# Designing an antibody Fv against a plasmid maintenance system killer protein

Target, the *Bradyrhizobium* plasmid maintenance system killer protein: MRIGFSTAALARTFSEFDRLRRAFGDEMAYKLANRMAVLDAADTLALVPSMPPIGCRQLDGDARFGVMVAKTQRLVFCAVGANVRKRAVDLARVTEIEIEGVR

Starting Fv (H: heavy, L: light, each numbered sequentially; target residues are unprefixed): VH: EVQLVESGGGVVQPGRSLRLSCAASGFTFSDYDMHWVRQAPGKGPEWVAVIWGDGGETHSADSVKGRFTISRDNSFNTLYLQMNSLGPEDTAVYYCARDGYDDRHYYIGDYLDFWGQGTLVTVSS VL: QSVLTQPPSVSGAPGQRVTISCTGSSSNIILSNYRHWYQQLPGRAPKLLIFDNNKRPSGVPDRFSGSKSGTSASLAITGLQTEDEAYYYCQSRGLFSSRAVFGGGTKVTVL

A model of the two together, with the target as the first chain:
């Protein structure tokens, strides 16, 4: 999928692995890198695994989703689209996401 | 429109230094990351270096690391490449290129949307 | 050794369709899922032709199209014209790196 970022600072952090390590530490940086590779390779959000270790799920609120990066932390992103509605997101039509951060 | 004009190329002997310049116009220069890309005769492009729009961070290819330094002057809309310890393997046309990334489009896998005409560097042995 | 592999040449008659492949290698470098394409006419600088696999910049004719499936990308030229005789380069980037990675290039010859 096409991956955007909610802020320039977040995009810069993810543009270089050494910056990712400085921001999140070594272990988390490797997890984030693996999850970003999964999100990048999936043509639609429907193709992102919902089972552990990826565990993609819709979060409370709007068209927000998270993939697991630790036992209690997720990489949070939203589905980008003109007609995306709350709780009625057609995952097979989502081809672009915007990273919001780690939660 | 967007224009990138490289200068400073020429014939130099091995071990010498050369400084390239790129004059940019037609866009807000400080909003864009800038690259140097080189192309040896009969070969494809080879990425050389990048500098962030604000000048805050630089990265370079392993083949030039420690020898080449990318820099910019945002007050004069100019990109630079300082090339030290030049060898025959550095003979190429050197292009200034603009990163297609901007503040409104934060995407992984960026492209180079505008290129200059290039300046030839020949390292004669 | 190129991380992106292209055929060295392809040829076609005027009006025909040609395709150029670009295949990512299984090296230690993790590439972005996106491929970009550049046209380089003889004696000229490269020019952006296709970005983000299949998008055309303003001013690029729709007879140029791009696609990607898995690790392989393709540039198609339909209605081949004599002015399409050029070198074509695919490009990607390391997923967590500012480094651009280029293919070795493909010469398109118009017969």
């Amino acid at each position: 999928m096409r991956i955007g970022f909610s802020t320039a600072a977040l995009a810069r952090t993810f543009s270089e692995f050494d910056r990712l390590r400085r921001a999140f530490g070594d272990e988390m940086a490797y997890k984030l890198a693996n999850r970003m590779a999964v999100l990048d390779a999936a043509d639609t959000l429907a193709l992102v695994p919902s089972m552990p270790p990826i565990g993609c799920r819709q979060l409370d609120g709007d068209a927000r989703f998270g993939v697991m990066v630790a036992k209690t932390q997720r990489l949070v992103f939203c589905a980008v689209g003109a007609n995306v509605r709350k709780r009625a997101v057609d995952l097979a039509r989502v081809t672009e996401i915007e990273i919001e951060g780690v939660r | 429109e967007v224009q990138l004009v490289e200068s400073g190329g020429g014939v130099v002997q091995p071990g010498r230094s050369l400084r390239l310049s790129c004059a940019a116009s037609g866009f807000t220069f400080s909003d864009y990351d800038m690259h140097w890309v080189r192309q040896a005769p009969g070969k494809g492009p080879e990425w050389v270096a990048v500098i962030w729009g604000d000048g805050g961070e630089t990265h370079s290819a392993d083949s030039v690391k420690g020898r080449f330094t990318i820099s910019r002057d945002n007050s004069f809309n100019t990109l630079y490449l300082q090339m030290n310890s030049l060898g025959p393997e550095d003979t190429a046309v050197y292009y200034c290129a603009r990163d297609g990334y901007d503040d409104r489009h934060y995407y992984i896998g960026d492209y180079l949307d505008f290129w200059g005409q290039g300046t030839l560097v020949t390292v004669s042995s | 050794q190129s991380v992106l592999t292209q055929p060295p040449s392809v040829s076609g008659a005027p009006g025909q369709r040609v395709t150029i492949s670009c295949t990512g290698s299984s090296s230690n470098i993790i590439l972005s899922n996106y491929r970009h394409w550049y046209q380089q006419l003889p004696g000229r600088a490269p020019k952006l032709l296709i970005f983000d696999n299949n998008k055309r910049p303003s001013g690029v004719p729709d007879r140029f199209s791009g696609s990607k499936s898995g690790t392989s990308a393709s540039l198609a030229i339909t209605g081949l014209q004599t002015e399409d005789e050029a070198y074509y380069y695919c490009q990607s980037r390391g997923l967590f790196s500012s480094r651009a990675v280029f293919g070795g290039g493909t010469k398109v010859t118009v017969l």

All structures and binding effects here, however plausible, are computed rather than measured.

## CDR-H2 and CDR-L1

In round 1, the predicted outcome of H:G53Q/H:E57V is a loss in binding. In the parent, H:G53 grazes R12 and H:E57 forms a salt bridge with R19. Valine cannot pair with that charge, and glutamine may crowd the loop, but the mutant has no reliable pose to check.

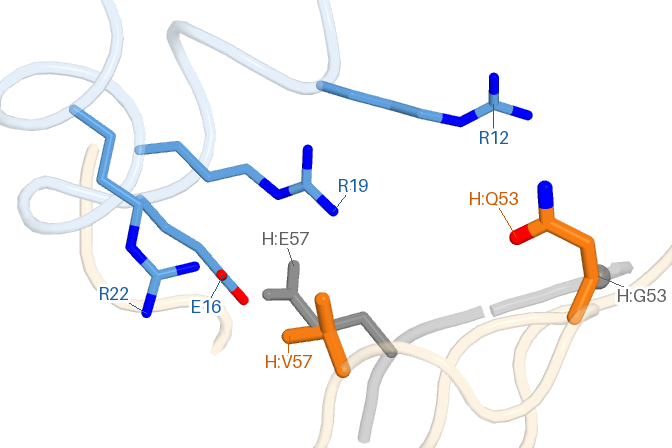
H:G53Q/H:E57V near R12, E16 and R19, with old side chains gray, new ones orange and target residues blue. The close-ups each come from a single predicted structure, whose polar contacts are dashed; the text counts only contacts that most of the models share.

Carrying L:N33S/L:Y34R, the round 2 binder is expected to attach far more firmly, and it becomes the parent. Serine keeps the asparagine's contacts with D40 and adds a hydrogen bond to its side chain. Arginine, like the tyrosine, bonds to the M1 backbone and lies against R2. L:K68 also gains a salt bridge with D43. Better pairing with these acids may explain the gain, though neither mutation is tested alone.

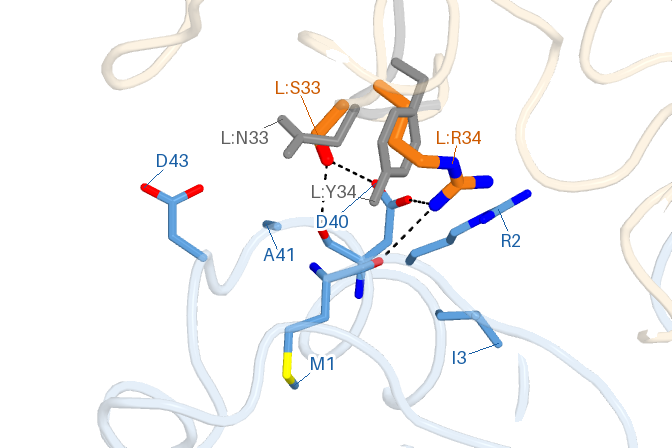
L:N33S/L:Y34R with M1, R2, D40 and D43.

## The CDR3 loops and their neighbors

Against this parent, round 3's H:R104L/L:S98T is predicted to make a far poorer binder. H:R104 forms salt bridges with E96 and E98, and L:S98 hydrogen-bonds to E16. Neither replacement holds a contact, the pose shifts, and CDR-L3 loses backbone bonds to S15 and F17. Removing a positive charge from beside two acids is a likely contributor.

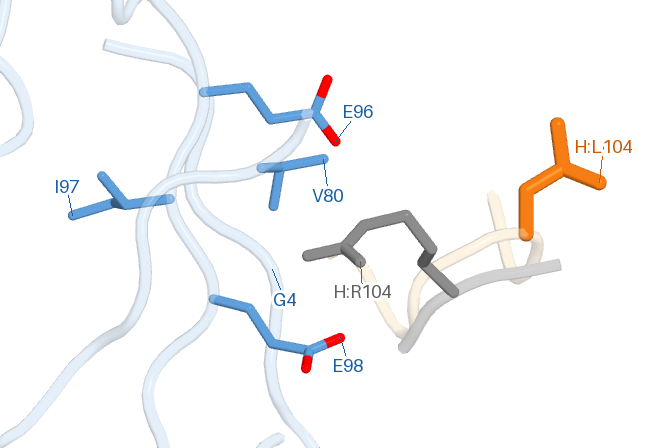
H:R104L near V80, E96 and E98.

Round 4's calculations indicate that H:D33W/H:H105Y is roughly neutral toward complex formation, so the parent stays. Tryptophan gives up the H:D33 salt bridge with R12. Tyrosine keeps the histidine's backbone bond to F5 while its packing moves from F5, T7 and A8 to V80 and E98. The R12 bridge appears dispensable.

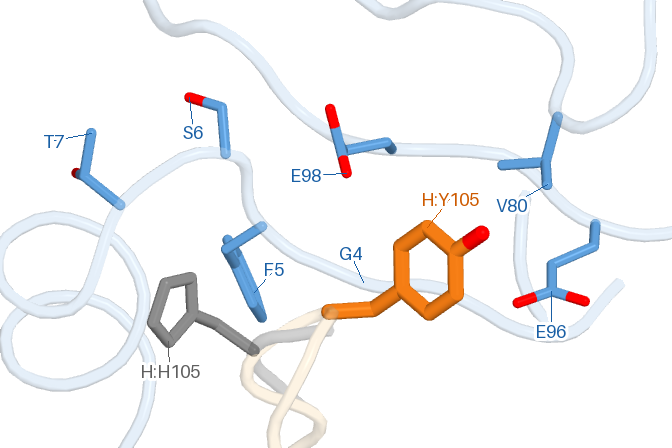
H:H105Y near F5, T7, V80 and E98.

In round 5, the model says L:L95R/L:S97A greatly weakens the interface. L:L95 rests on helix residues A37 and D40, whereas arginine finds no lasting contact despite the nearby acid. The backbone bond from L:97 to S15 disappears and the pose shifts. A snug nonpolar fit may matter more here than charge.

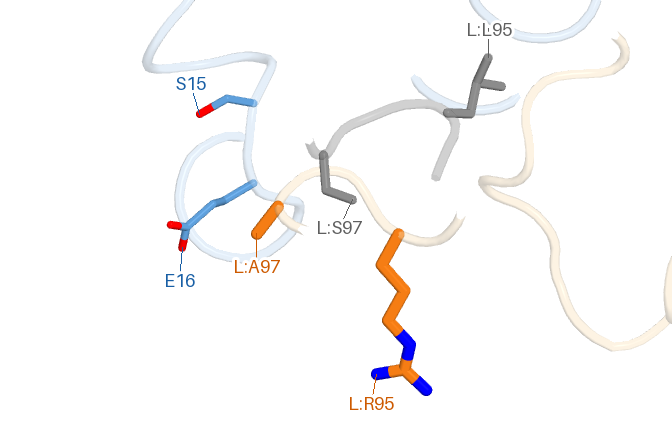
L:L95R/L:S97A near S15 and E16, with the parent overlaid on the new pose.

The computed outcome of round 6, H:G53E/H:E57N/H:H105D/L:L95F, is a large loss. The mutations alter residues that touch R12, R19, F5 and A37, respectively. No dependable pose emerges, so the cause is unclear, though H:D105 would bring a negative charge near E96 and E98.

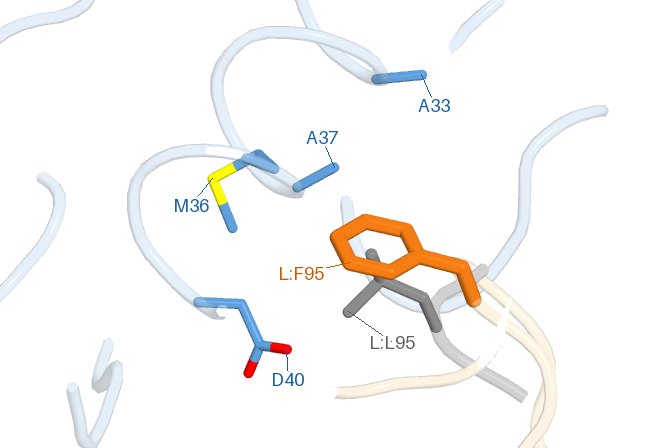
L:L95F near A33, M36, A37 and D40.

## Around R2 and the N-terminal strand

With L:L31E/L:D52A, the round 7 binder is expected to attach less firmly. Alanine removes the L:D52 salt bridge with R2, and glutamate replaces a leucine that brushes the acidic D40. Neither new residue holds a contact, and both changes plausibly worsen the charge match.

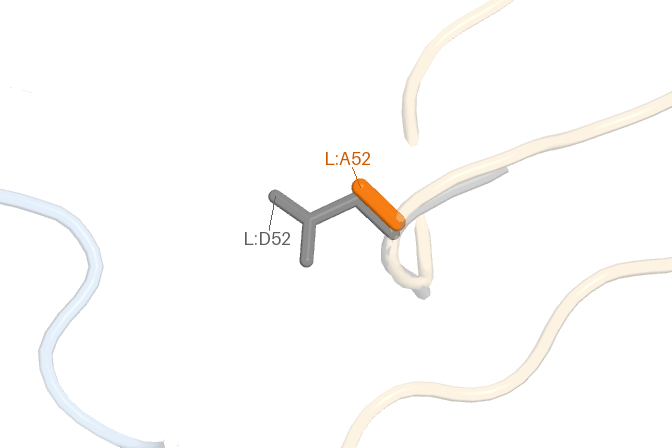
L:D52A, with the parent overlaid on the new pose.

Round 8's H:Y106N/L:K55N is predicted to leave binding about unchanged and is not kept. The tyrosine lies along R2, I3 and G4 and bonds to E96. Asparagine sits farther along, bonding to the backbone of F5, S6 and A8. L:K55N removes a positive charge near R2. Lost and gained contacts may simply balance.

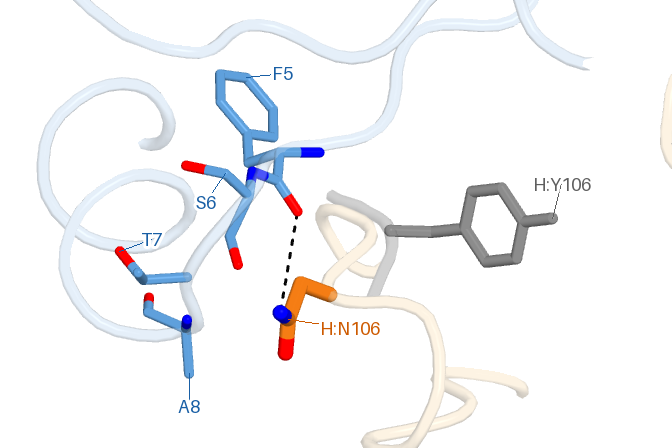
H:Y106N near F5, S6, T7 and A8, with the parent overlaid on the new pose.

Calculations for round 9 indicate that H:D113A/L:R93Y favors complex formation, making it the new parent. Neither new residue steadily touches the target, and the L:R93 bond to the S15 backbone is lost. The pose shifts, bringing H:W52 onto A8 and A11 and breaking the bridge between H:D33 and R12. The benefit may be indirect, through how the loops sit.

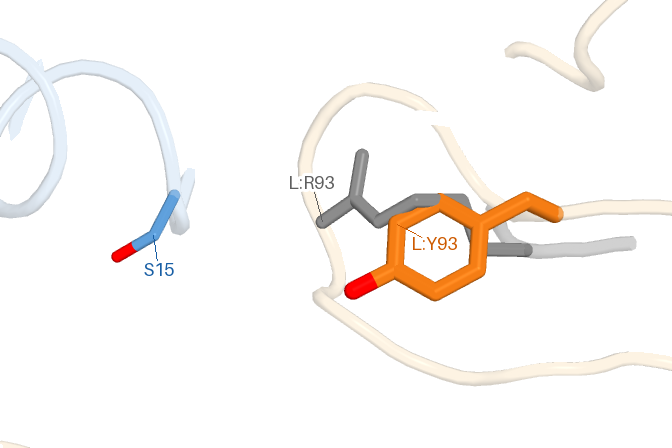
L:R93Y near S15.

In round 10, the model says H:D33H/H:Y101G/H:D110N/L:Y93W strengthens the interface, and all four carry forward. Glycine gives up the hydrogen bond and packing of H:Y101 against R2. The other three positions have no steady target contact before or after. The contacts do not explain this gain.

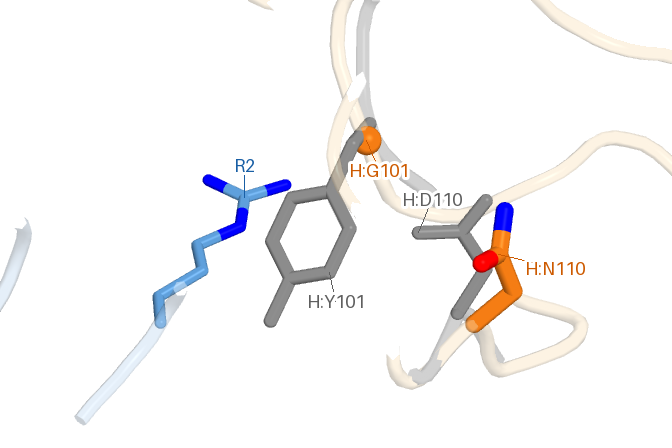
H:Y101G/H:D110N near R2.

The predicted outcome of round 11's H:G100P/H:Y107H/L:N53V/L:L95I is a loss. H:Y107 covers R2, I3, G4 and E96 and hydrogen-bonds to E96; the shorter histidine bonds to the I3 backbone instead. Isoleucine at L:95 keeps D40 but loses A37, and H:H105 loses its backbone bond to F5. H:100 and L:53 have little contact either way. Poorer fit at several points may add up.

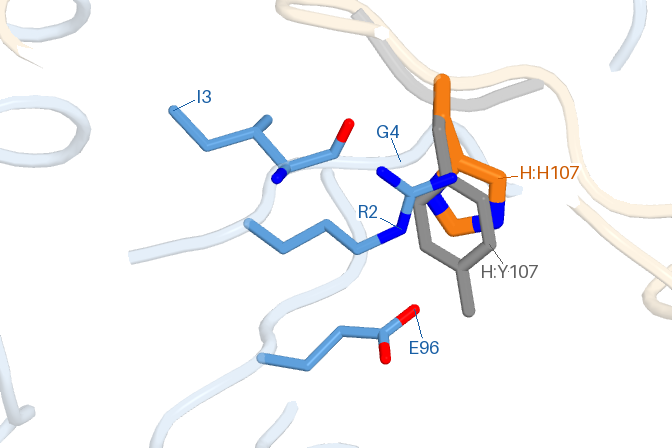
H:Y107H with R2, I3, G4 and E96.

Carrying H:W52V/H:G100R/L:S32R/L:F96T, the round 12 binder is expected to attach far less firmly. Valine loses the tryptophan's packing on A8, A11 and R12. Threonine still touches F17, L20 and A33 but cannot reach M36 as L:F96 does. H:R100 puts a like charge beside R2. Together these probably outweigh L:32 trading its hydrogen bond to D40 for a salt bridge.

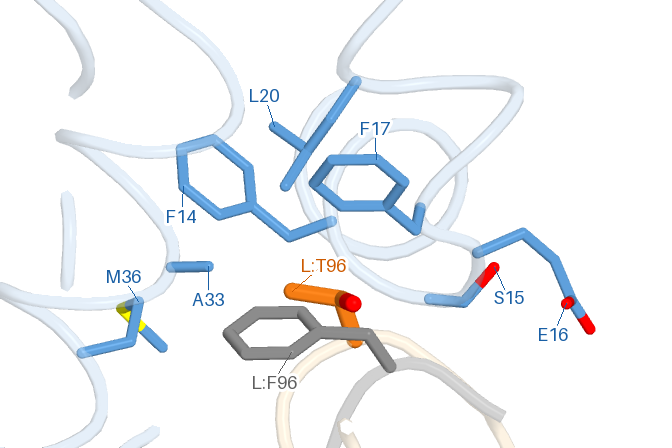
L:F96T among F17, L20, A33 and M36.

Round 13's H:G101L/H:H105R is predicted to make a better binder and becomes the parent. Leucine packs against R2, which glycine hardly reaches. Arginine keeps the backbone bond to F5 and replaces the histidine's hydrogen bond to E98 with salt bridges to both E96 and E98. L:D52 also regains its bridge with R2. Added packing and charge pairing could both contribute.

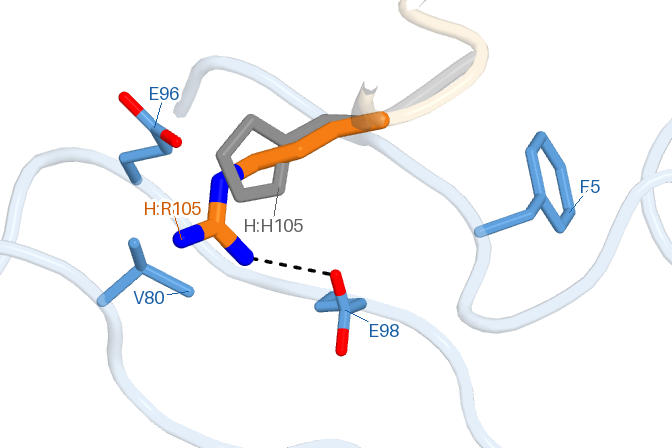
H:H105R with F5, V80, E96 and E98.

## From E16 across the strand to D40

Round 14's calculations indicate that H:Y107F/L:S98I disfavors complex formation. Without the hydroxyl that bonds to E96, the H:107 ring leaves R2 and E96 for S15. Isoleucine at L:98 swaps a hydrogen bond to the S15 backbone for packing, and H:H59 loses E16. These polar contacts seem to help position the loops.

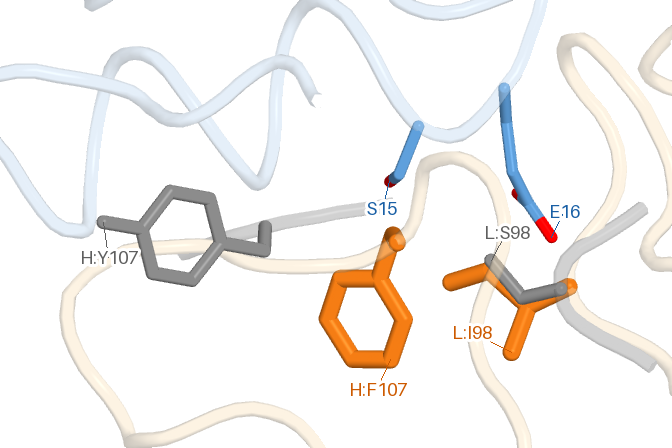
H:Y107F/L:S98I near S15 and E16, with the parent overlaid on the new pose.

In round 15, the model says H:H59F/H:Y106R leaves the interface about as strong, so the parent stays. Phenylalanine trades the hydrogen bond to E16 for broader packing on S15, E16 and R19. Arginine keeps the tyrosine's contacts with T7, A8 and A11 but loses F5. As in round 8, H:106 appears tolerant.

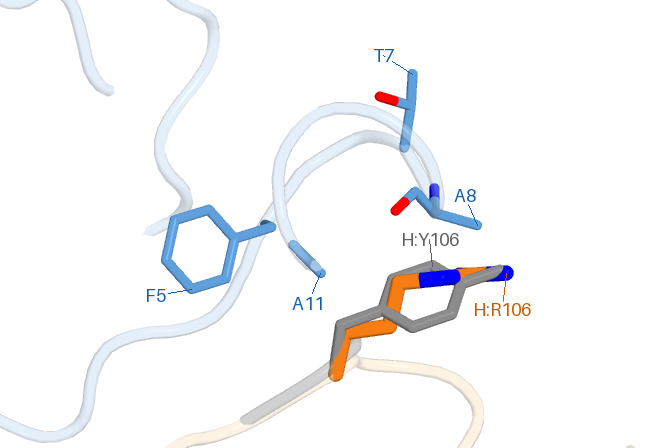
H:Y106R near F5, T7, A8 and A11.

The computed outcome of round 16's L:S33R/L:D52I is a loss. Arginine keeps the backbone's bond to D40 but lacks the serine's additional one. Isoleucine touches R2 without a salt bridge, and L:R34 leaves M1 and R2 for D40. Packing on R2 seems a poor substitute for pairing with its charge.

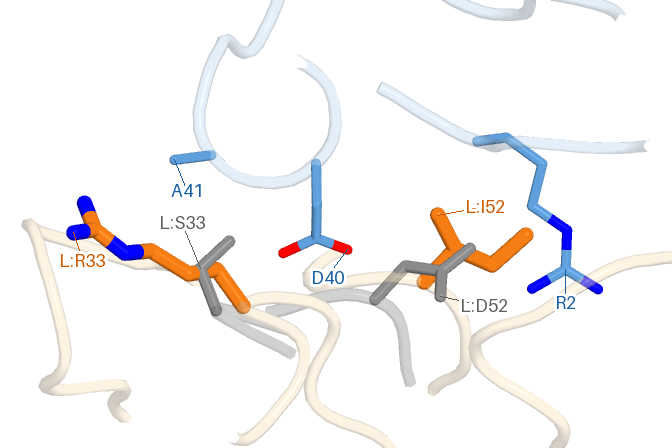
L:S33R/L:D52I with R2, D40 and A41.

With H:R105L/H:I108F/H:G109D/L:D52Y, the round 17 binder is expected to attach less firmly. Leucine loses the F5 backbone bond and the bridges to E96 and E98. H:F108 reaches M36, but the backbone bonds from H:108 and H:109 to R2 and I3 vanish, and H:D109 sits near the like-charged D40. L:Y52 offers R2 a hydrogen bond in place of a salt bridge. Any of these could contribute.

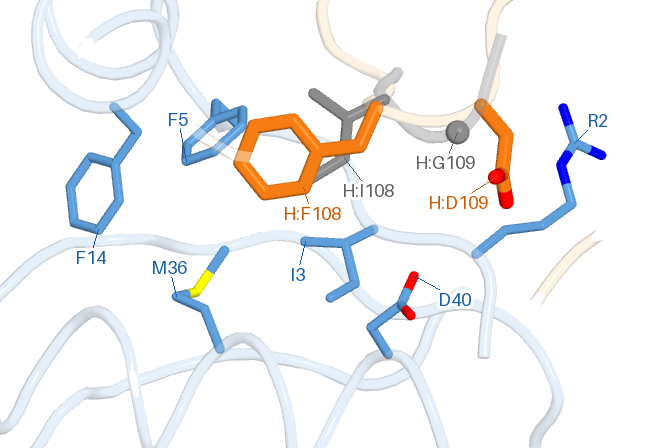
H:I108F/H:G109D near R2, I3, F5, M36 and D40.

Round 18's H:Y106R/H:G109Y/L:L95F/L:S97N is predicted to make a poorer binder. H:Y109 packs on I3 and M36, but H:108 and H:109 again lose their backbone bonds, as does L:97 with S15. L:F95 keeps the leucine's contacts, and H:R106 stays on T7 and A8. Since H:Y106R is tolerated in round 15, the lost backbone bonds are the likelier cause.

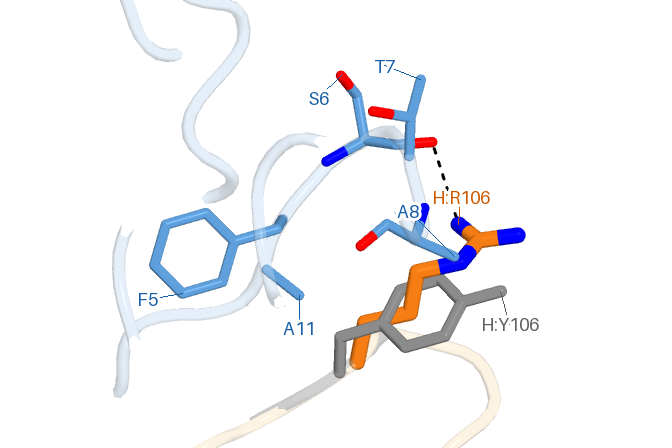
H:Y106R near S6, T7 and A8.

## The interface as a whole

The best design comes from round 13 and is predicted to bind far better than the start: VH: EVQLVESGGGVVQPGRSLRLSCAASGFTFSDYHMHWVRQAPGKGPEWVAVIWGDGGETHSADSVKGRFTISRDNSFNTLYLQMNSLGPEDTAVYYCARDGLDDRRYYIGNYLAFWGQGTLVTVSS VL: QSVLTQPPSVSGAPGQRVTISCTGSSSNIILSSRRHWYQQLPGRAPKLLIFDNNKRPSGVPDRFSGSKSGTSASLAITGLQTEDEAYYYCQSWGLFSSRAVFGGGTKVTVL

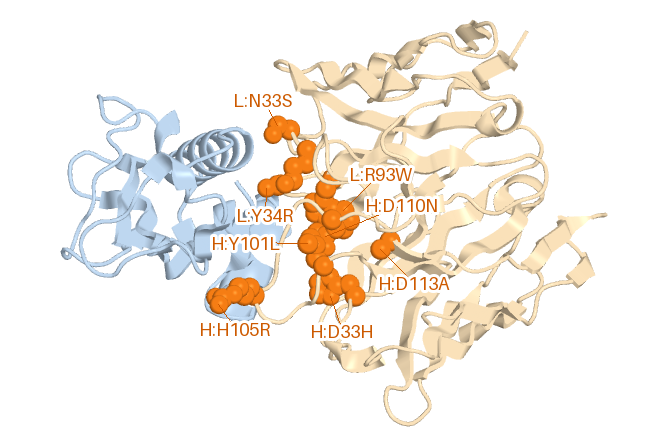
The final complex, with the target pale blue, the binder pale orange and side chains that differ from the start as orange spheres.

Along the target's N-terminal strand, the predictions favor backbone bonds from H:R105, H:I108 and H:G109 to F5, I3 and R2. They favor arginine at H:105 for E96 and E98, and a tyrosine at H:107 whose hydroxyl reaches E96. R2 suits an acid at L:52, with H:L101 and L:R34 packed alongside.

On the helices, the predictions favor large aromatics: H:W52 on A8, A11 and R12, and L:F96 among F14, F17, L20, A33 and M36. They also favor leucine at L:95 on A37, glutamate at H:57 for R19, and serines at L:32 and L:33 for D40 and at L:97 and L:98 for the S15 backbone. H:59 and H:106 appear more permissive.

Because mutations come in groups, these preferences are inferences. The predictions argue against removing charge partners of R2, R19, E96 or E98, shrinking the aromatic anchors, and adding bulk at H:109, where extra side-chain contact does not appear to repay lost backbone bonds.